The target is an ATPase from Nitrobacteraceae, and the sequence shown may be only one domain of it: MDARNDQTLFITTPSERAFALSRSFNAPRDLVWEAVTNPDHVRRWYGCAQFTLAVCDIDLRVGGTYRYTMRGADGVDHTMTGVYREIVRPERIVHTERYETTNLITPYALVTMTLTEQASKTRLHTVVEHANQDNRDAHLNSGVEHGANETFDRLAALLETLVAERT
The starting binder is a nanobody, numbered here sequentially along its chain: QVQLQESGGGLVQPGGSLRLSCAASGSISRFNIMGWYRQAPGKQRELVAAITSVGDTNYADSVKGRFTISRDNAKNTVYLQMNSLKPEDTAVYYCTAINIYQFRAYWGQGTQVTVSS
Every structure and every verdict on binding below was computed, and nothing was measured.

The first round made one substitution, Asp56 to Glu, in the second binding loop (CDR2). Asp56 had only grazed the target's Pro107. The variant was thought to leave this binder about as able to bind the target as before, so the starting design remained the incumbent. Glu56 did settle against Pro107, probably because it carries the same charge on a side chain one carbon longer, but the added contact brought no predicted gain.

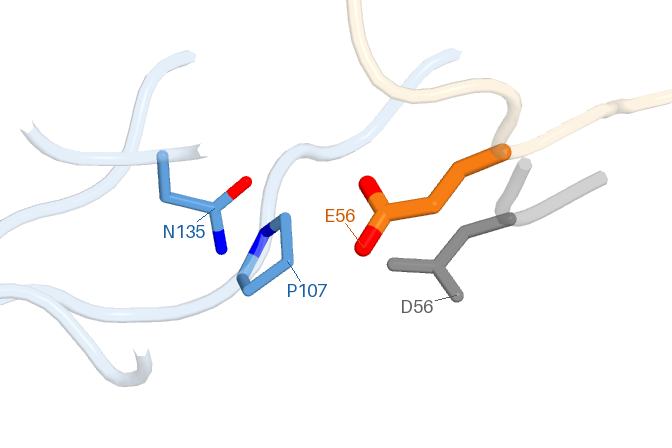
Asp56 to Glu, with the old side chain in gray, the new one in orange and the target's Pro107 and Asn135 in blue. Only one of the repeated predictions is pictured each time, with dashes for its possible hydrogen bonds; the text follows the consensus of the predictions, so the two can differ.

The second round combined Ile33 to Thr in CDR1, Ala50 to Val in CDR2 and Arg104 to Lys in CDR3. In the incumbent, Ile33 lay against the target's Tyr99 and Leu104, Ala50 touched Leu104, and Arg104 skimmed Gln50 and His78. Together the substitutions likely made the binder looser than the incumbent, which was kept. The variant's placement on the target could not be modelled reliably, so its contacts are unknown. Threonine is more polar than isoleucine and may have suited Leu104 less well, but the three changes cannot be separated.

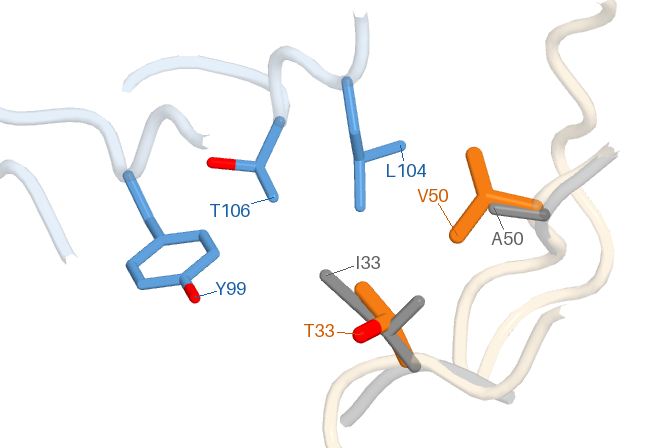
Ile33 to Thr and Ala50 to Val, laid onto the earlier design's pose, near the target's Tyr99, Leu104 and Thr106.

The third round rewrote three neighbors in CDR3: Asn99 to Phe, Ile100 to Leu and Tyr101 to Leu. Asn99 had hydrogen-bonded through its side chain to the backbone of the target's Ser142, Ile100 had rested on Tyr99, and Tyr101 had covered Met80, His139 and Ser142. The interaction made by this variant was predicted to lose a great deal of strength against the incumbent, which stayed in place. No trustworthy pose emerged. Phenylalanine's side chain cannot form the hydrogen bond that Asn99 made, and leucine lacks tyrosine's ring; either loss could have contributed.

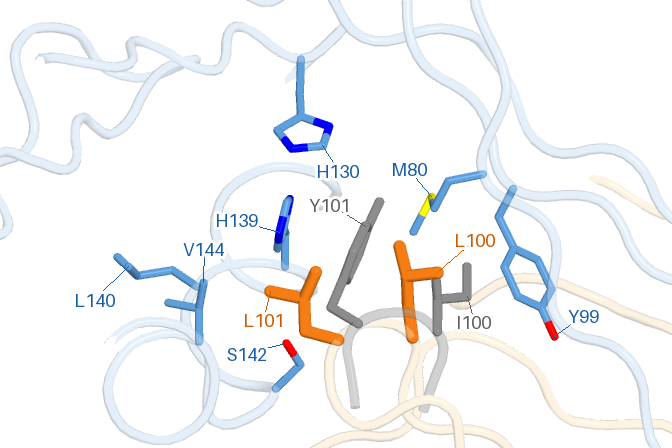
Ile100 to Leu and Tyr101 to Leu, laid onto the earlier design's pose, near target residues including Tyr99, His139 and Ser142.

The fourth round joined Met34 to Arg in CDR1, Asp56 to Glu in CDR2 and Ala105 to Thr in CDR3. Met34 had no steady contact with the target, Asp56 grazed Pro107, and Ala105 brushed Asp74, Val76 and His78. With these substitutions, the binder's hold on the target was predicted to tighten, and the triple variant became the incumbent. Glu56 again lay on Pro107, Arg34 still met nothing on the target, and Thr105 brushed the same three residues as before. Elsewhere, the binder's Arg45 gained a hydrogen bond to the backbone of Asp74, and its Trp107 gained one to Asp74 itself. These new bonds may account for the improvement, though which substitution brought them about is unclear.

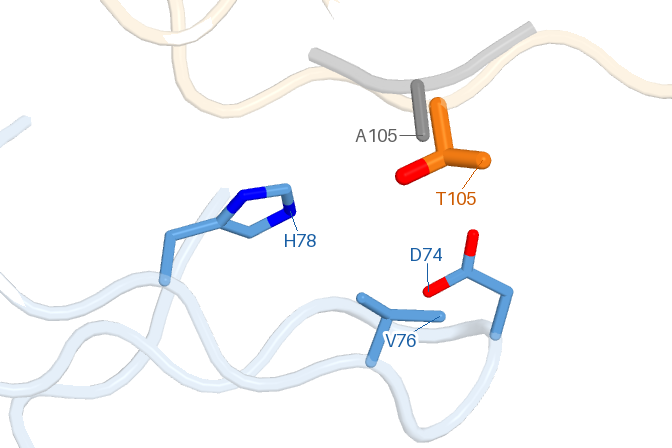
Ala105 to Thr, near the target's Asp74, Val76 and His78.

The fifth round changed Thr105 to Ala in CDR3, where the threonine skimmed Asp74, Val76 and His78. The variant was thought to leave this binder about as able to bind the target as the incumbent, which was retained with Thr105. Ala105 made the same light contacts. The hydrogen bonds from Arg45 to the backbone of Asp74 and from Asn58 to the backbone of Asn103 disappeared, yet the prediction hardly moved, so Thr105 alone probably did not explain the previous gain.

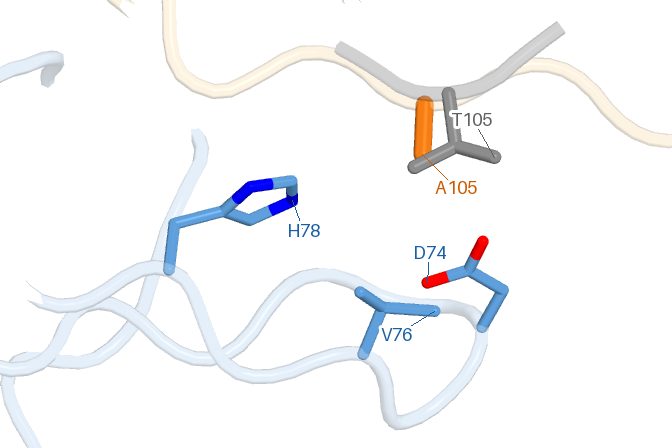
Thr105 to Ala, near the target's Asp74, Val76 and His78.

The sixth round substituted Ile100 to Leu in CDR3, where the isoleucine rested on the target's Tyr99. This likely made a tighter binder than the incumbent, and Leu100 was carried forward. It kept the contact with Tyr99 while its surroundings shifted: Ile98 reached Thr101, and Leu47 and the side-chain hydrogen bond of Asn58 both moved from Asn103 to Thr102, the latter to its backbone. Ile33 let go of Tyr99. Leucine is as greasy as isoleucine but branches differently, which may have let the neighboring residues settle better.

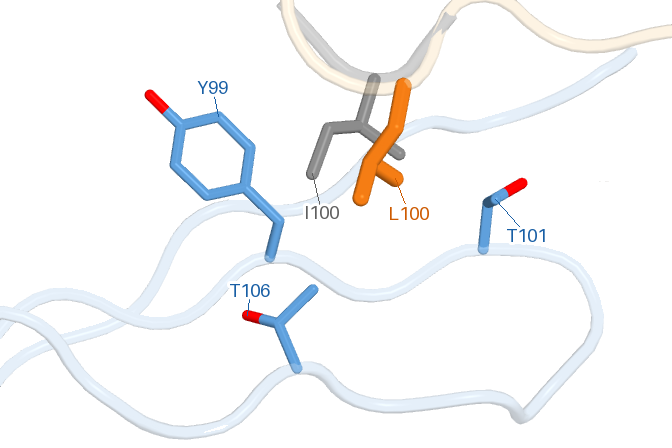
Ile100 to Leu, near the target's Tyr99, Thr101 and Thr106.

The seventh round combined Arg30 to Gly in CDR1, Glu56 to Asn in CDR2 and Gln102 to Tyr in CDR3. Arg30 had grazed the target's Asp134, and Glu56 had grazed Leu104. Gln102 had packed against Ser142 and hydrogen-bonded through its side chain to that residue's backbone. The interaction made by this variant was predicted to lose much of the incumbent's strength, and the incumbent stood. The model gave no dependable placement. The bulkier tyrosine may have fitted poorly beside Ser142, but the other two changes share the blame.

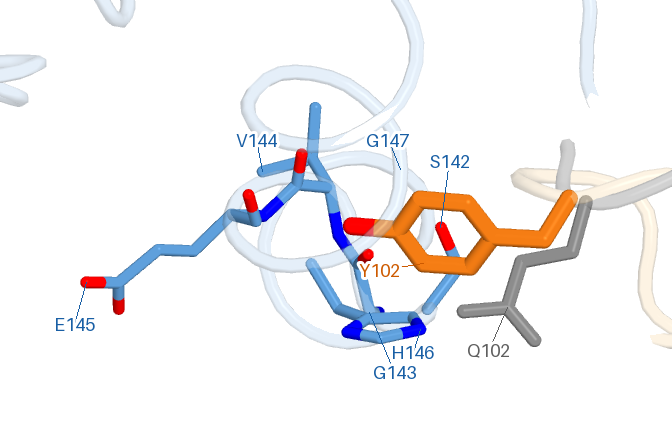
Gln102 to Tyr, laid onto the earlier design's pose, near target residues including Ser142, Gly143 and His146.

The eighth round tested Thr105 to Ala once more, now beside Leu100, where the threonine packed on the target's Val76. With this substitution, the binder's hold was predicted to loosen greatly, and Thr105 stayed. The pose could not be trusted. Alanine's smaller side chain offers less to Val76, which may have mattered more in this setting than it did beside Ile100.

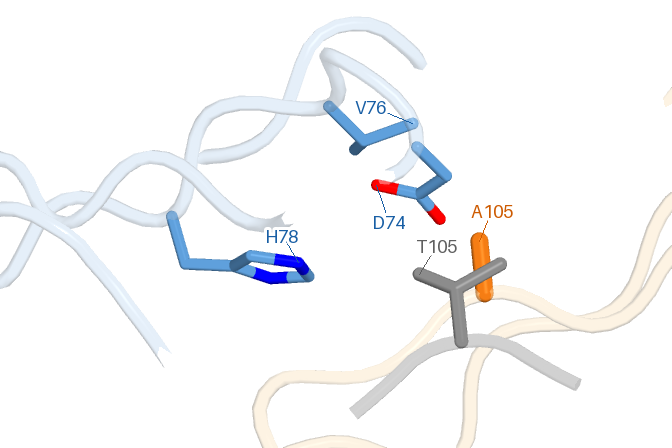
Thr105 to Ala in the design carrying Leu100, near the target's Asp74, Val76 and His78.

The ninth round changed Tyr101 to Glu in CDR3. The tyrosine had packed against the target's Tyr99, Ala138, His139 and Ser142. The variant was thought to leave this binder far less able to bind the target, so Tyr101 remained. No reliable pose was found. Glutamate has no aromatic ring and adds a negative charge, probably a poor exchange for so broad a contact.

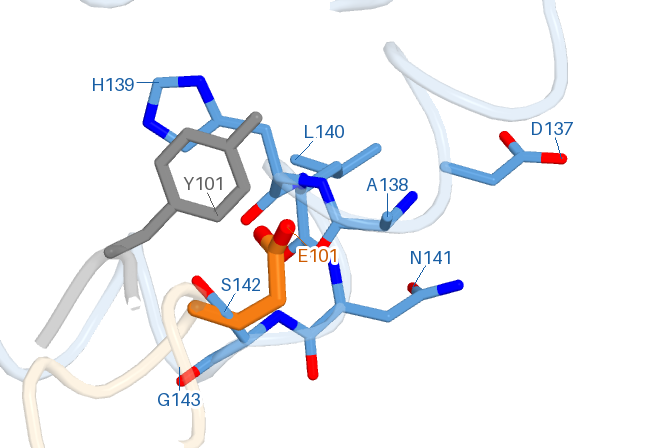
Tyr101 to Glu, laid onto the earlier design's pose, near target residues including Ala138, His139 and Ser142.

The tenth round replaced Ile33 with Met in CDR1, where the isoleucine lay on the target's Leu104. The change likely made the binder looser than the incumbent, which was kept. Met33 still touched Leu104, and Phe31 and Val54 gained contacts with the target's helices, but Asn58 lost both its hydrogen bond to the backbone of Thr102 and its packing on Leu104. Methionine is longer and more flexible, and may have disturbed that arrangement.

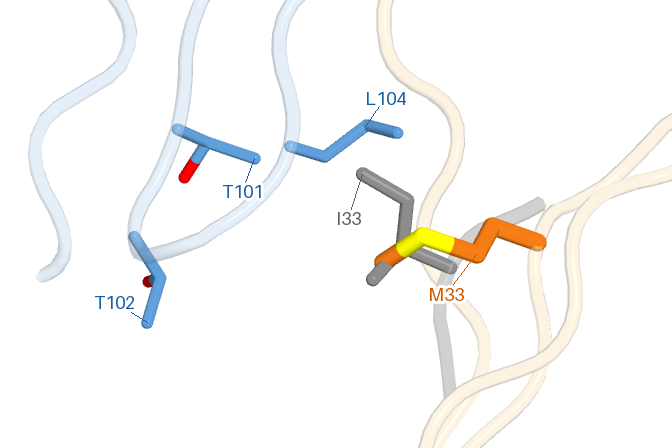
Ile33 to Met, near the target's Thr101, Thr102 and Leu104.

The eleventh round brought together Arg30 to Lys and Arg34 to Met in CDR1 with Leu100 to Ser in CDR3. Arg30 skimmed Asp134, Arg34 had no steady target contact, and Leu100 packed on Tyr99. The interaction made by this variant was predicted to lose strength against the incumbent, which held its place. Ser100 still met Tyr99, but Ile98 lost Thr101 and Asn58 lost its hydrogen bond to the backbone of Thr102. Serine is small and polar, so it probably covers Tyr99 less well, though the other two changes may also have contributed.

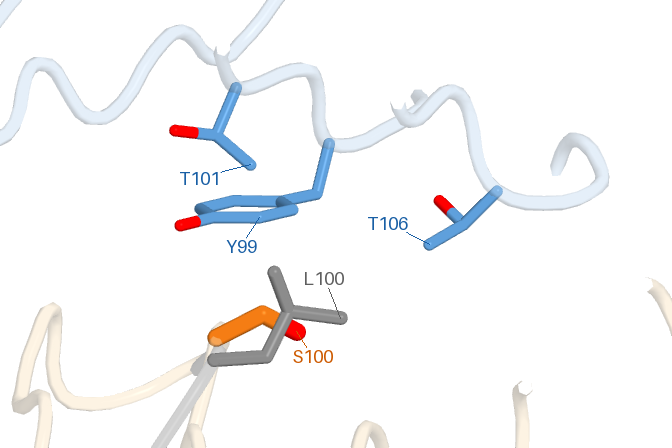
Leu100 to Ser, near the target's Tyr99, Thr101 and Thr106.

The twelfth round changed Phe103 to Asp in CDR3. The phenylalanine had nestled among the target's Phe51, Met70, His78 and Tyr99. With this substitution, the binder's hold was predicted to loosen greatly, and Phe103 was retained. The modelled placement was not dependable. A charged aspartate is likely a poor replacement for an aromatic ring in such largely greasy surroundings.

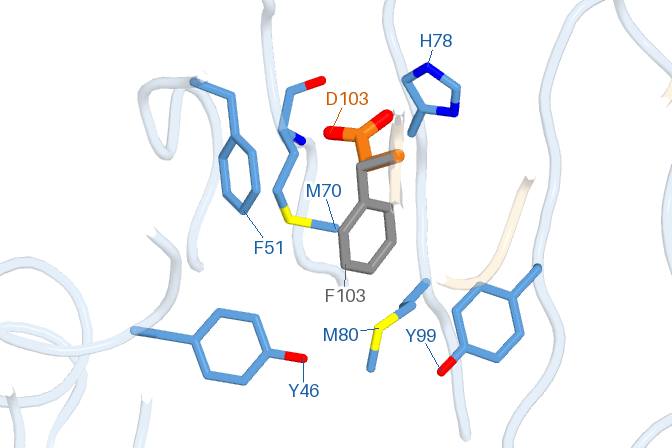
Phe103 to Asp, laid onto the earlier design's pose, near target residues including Phe51, Met70 and Tyr99.

The thirteenth round combined Ser29 to Trp and Ile33 to Leu in CDR1 with Glu56 to Asp in CDR2. Ser29 grazed the target's Ala138 and Ser142, Ile33 packed on Leu104, and Glu56 grazed Leu104. The variant was thought to leave this binder far less able to bind the target, and the incumbent remained. Trp29 found Asn141 and Leu33 kept Leu104, but Ile98 lost Thr101 and Tyr101 lost Tyr99. The large tryptophan may have displaced its surroundings, although no single change can be singled out.

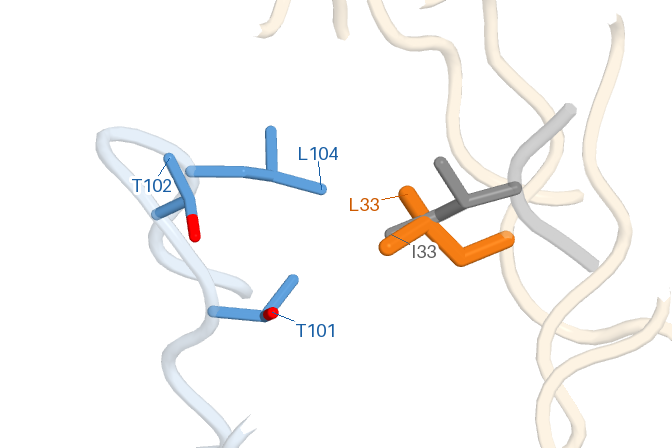
Ile33 to Leu, near the target's Thr101, Thr102 and Leu104.

The fourteenth round substituted Leu100 to Asp in CDR3, where the leucine packed on Tyr99. This likely made the binder looser than the incumbent, so Leu100 stayed. Asp100 still touched Tyr99, but Ile33 lost Leu104 and Tyr101 lost Tyr99. A charged side chain probably suits the face of Tyr99 less well than a greasy one.

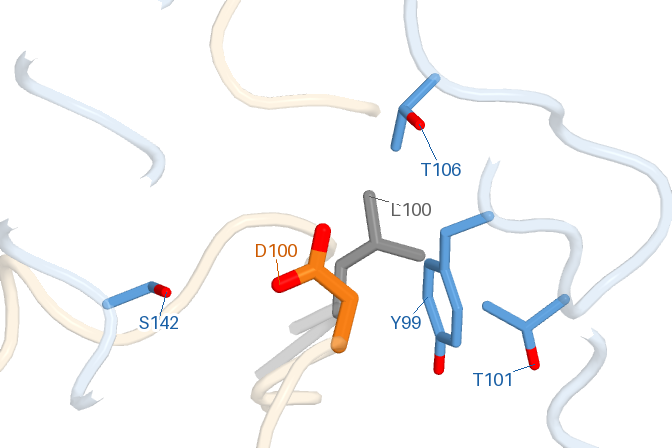
Leu100 to Asp, near the target's Tyr99, Thr101, Thr106 and Ser142.

The fifteenth round joined Ser29 to Pro in CDR1, Ile51 to Pro in CDR2 and Arg104 to Gln in CDR3. All three original residues made only light contacts: Ser29 with Ala138 and Ser142, Ile51 with Leu104, and Arg104 with Gln50 and His78. The interaction made by this variant was predicted to lose most of its strength against the incumbent, which was kept. No credible pose resulted. Proline stiffens the backbone, and two of them may have upset the loops, but the glutamine cannot be excluded.

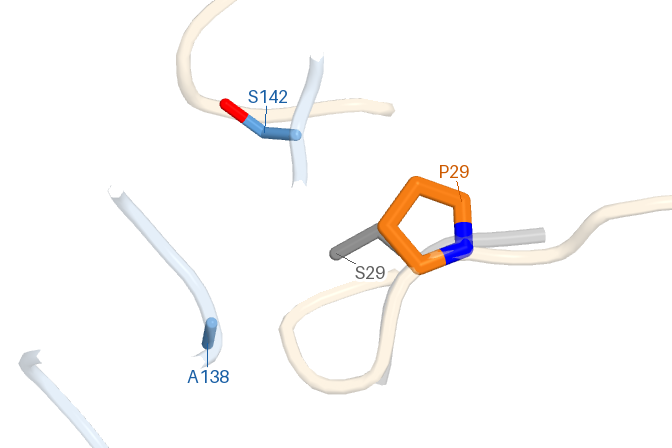
Ser29 to Pro, near the target's Ala138 and Ser142.

The sixteenth round changed Phe31 to Ile in CDR1, where the phenylalanine packed on the target's Asn135 and Ala138. With this substitution, the binder's hold on the target was predicted to tighten, and Ile31 was adopted. Ile31 itself made no steady contact, while the neighboring Arg30 came to pack on Ser142. That one gain hardly explains the result.

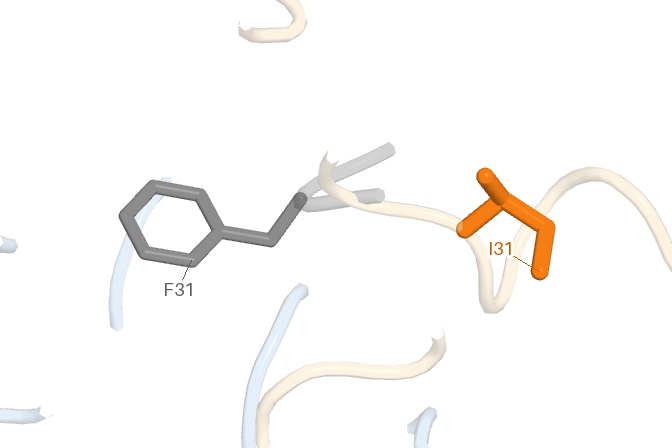
Phe31 to Ile, with the old binder laid onto the new pose and no target residue close enough to be drawn.

This last variant was the overall best, predicted to bind far better than the starting design, with moderate confidence in its modelled interface. It carries Ile31, Arg34, Glu56, Leu100 and Thr105: QVQLQESGGGLVQPGGSLRLSCAASGSISRINIRGWYRQAPGKQRELVAAITSVGETNYADSVKGRFTISRDNAKNTVYLQMNSLKPEDTAVYYCTAINLYQFRTYWGQGTQVTVSS

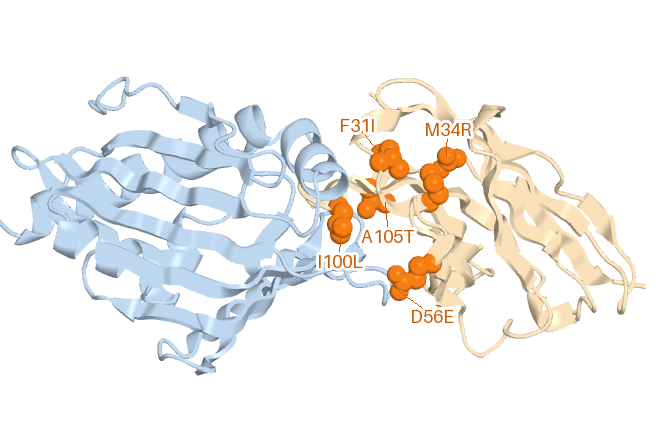
The whole final complex, with the target in pale blue, the binder in pale orange and the side chains that differ from the start as orange spheres.

Taken together, the predictions favor a binder that meets this target mainly through CDR3. Position 103 wants an aromatic side chain among Phe51, Met70, His78 and Tyr99, and a negative charge there should be avoided. Position 101 wants tyrosine against Tyr99, Ala138, His139 and Ser142; glutamate fared badly alone, and leucine did so in company. Position 100 favors leucine over isoleucine against Tyr99, with aspartate disfavored and serine doubtful. Asn99 and Gln102 look worth keeping for their hydrogen bonds to Ser142, though each was tested only alongside other changes. Thr105 is best kept beside Leu100, where it meets Val76.

Around the target's loop at Thr101 to Leu104, isoleucine at position 33 is the safest choice: methionine was predicted to be worse, and threonine and leucine appeared only in losing combinations. Asn58 supports the same loop with a side-chain hydrogen bond. Glu56 was neutral when first tried alone, and the value of Arg34 was never isolated. Isoleucine is favored over phenylalanine at position 31 for reasons the contacts do not show, and prolines in CDR1 and CDR2 are best approached with caution.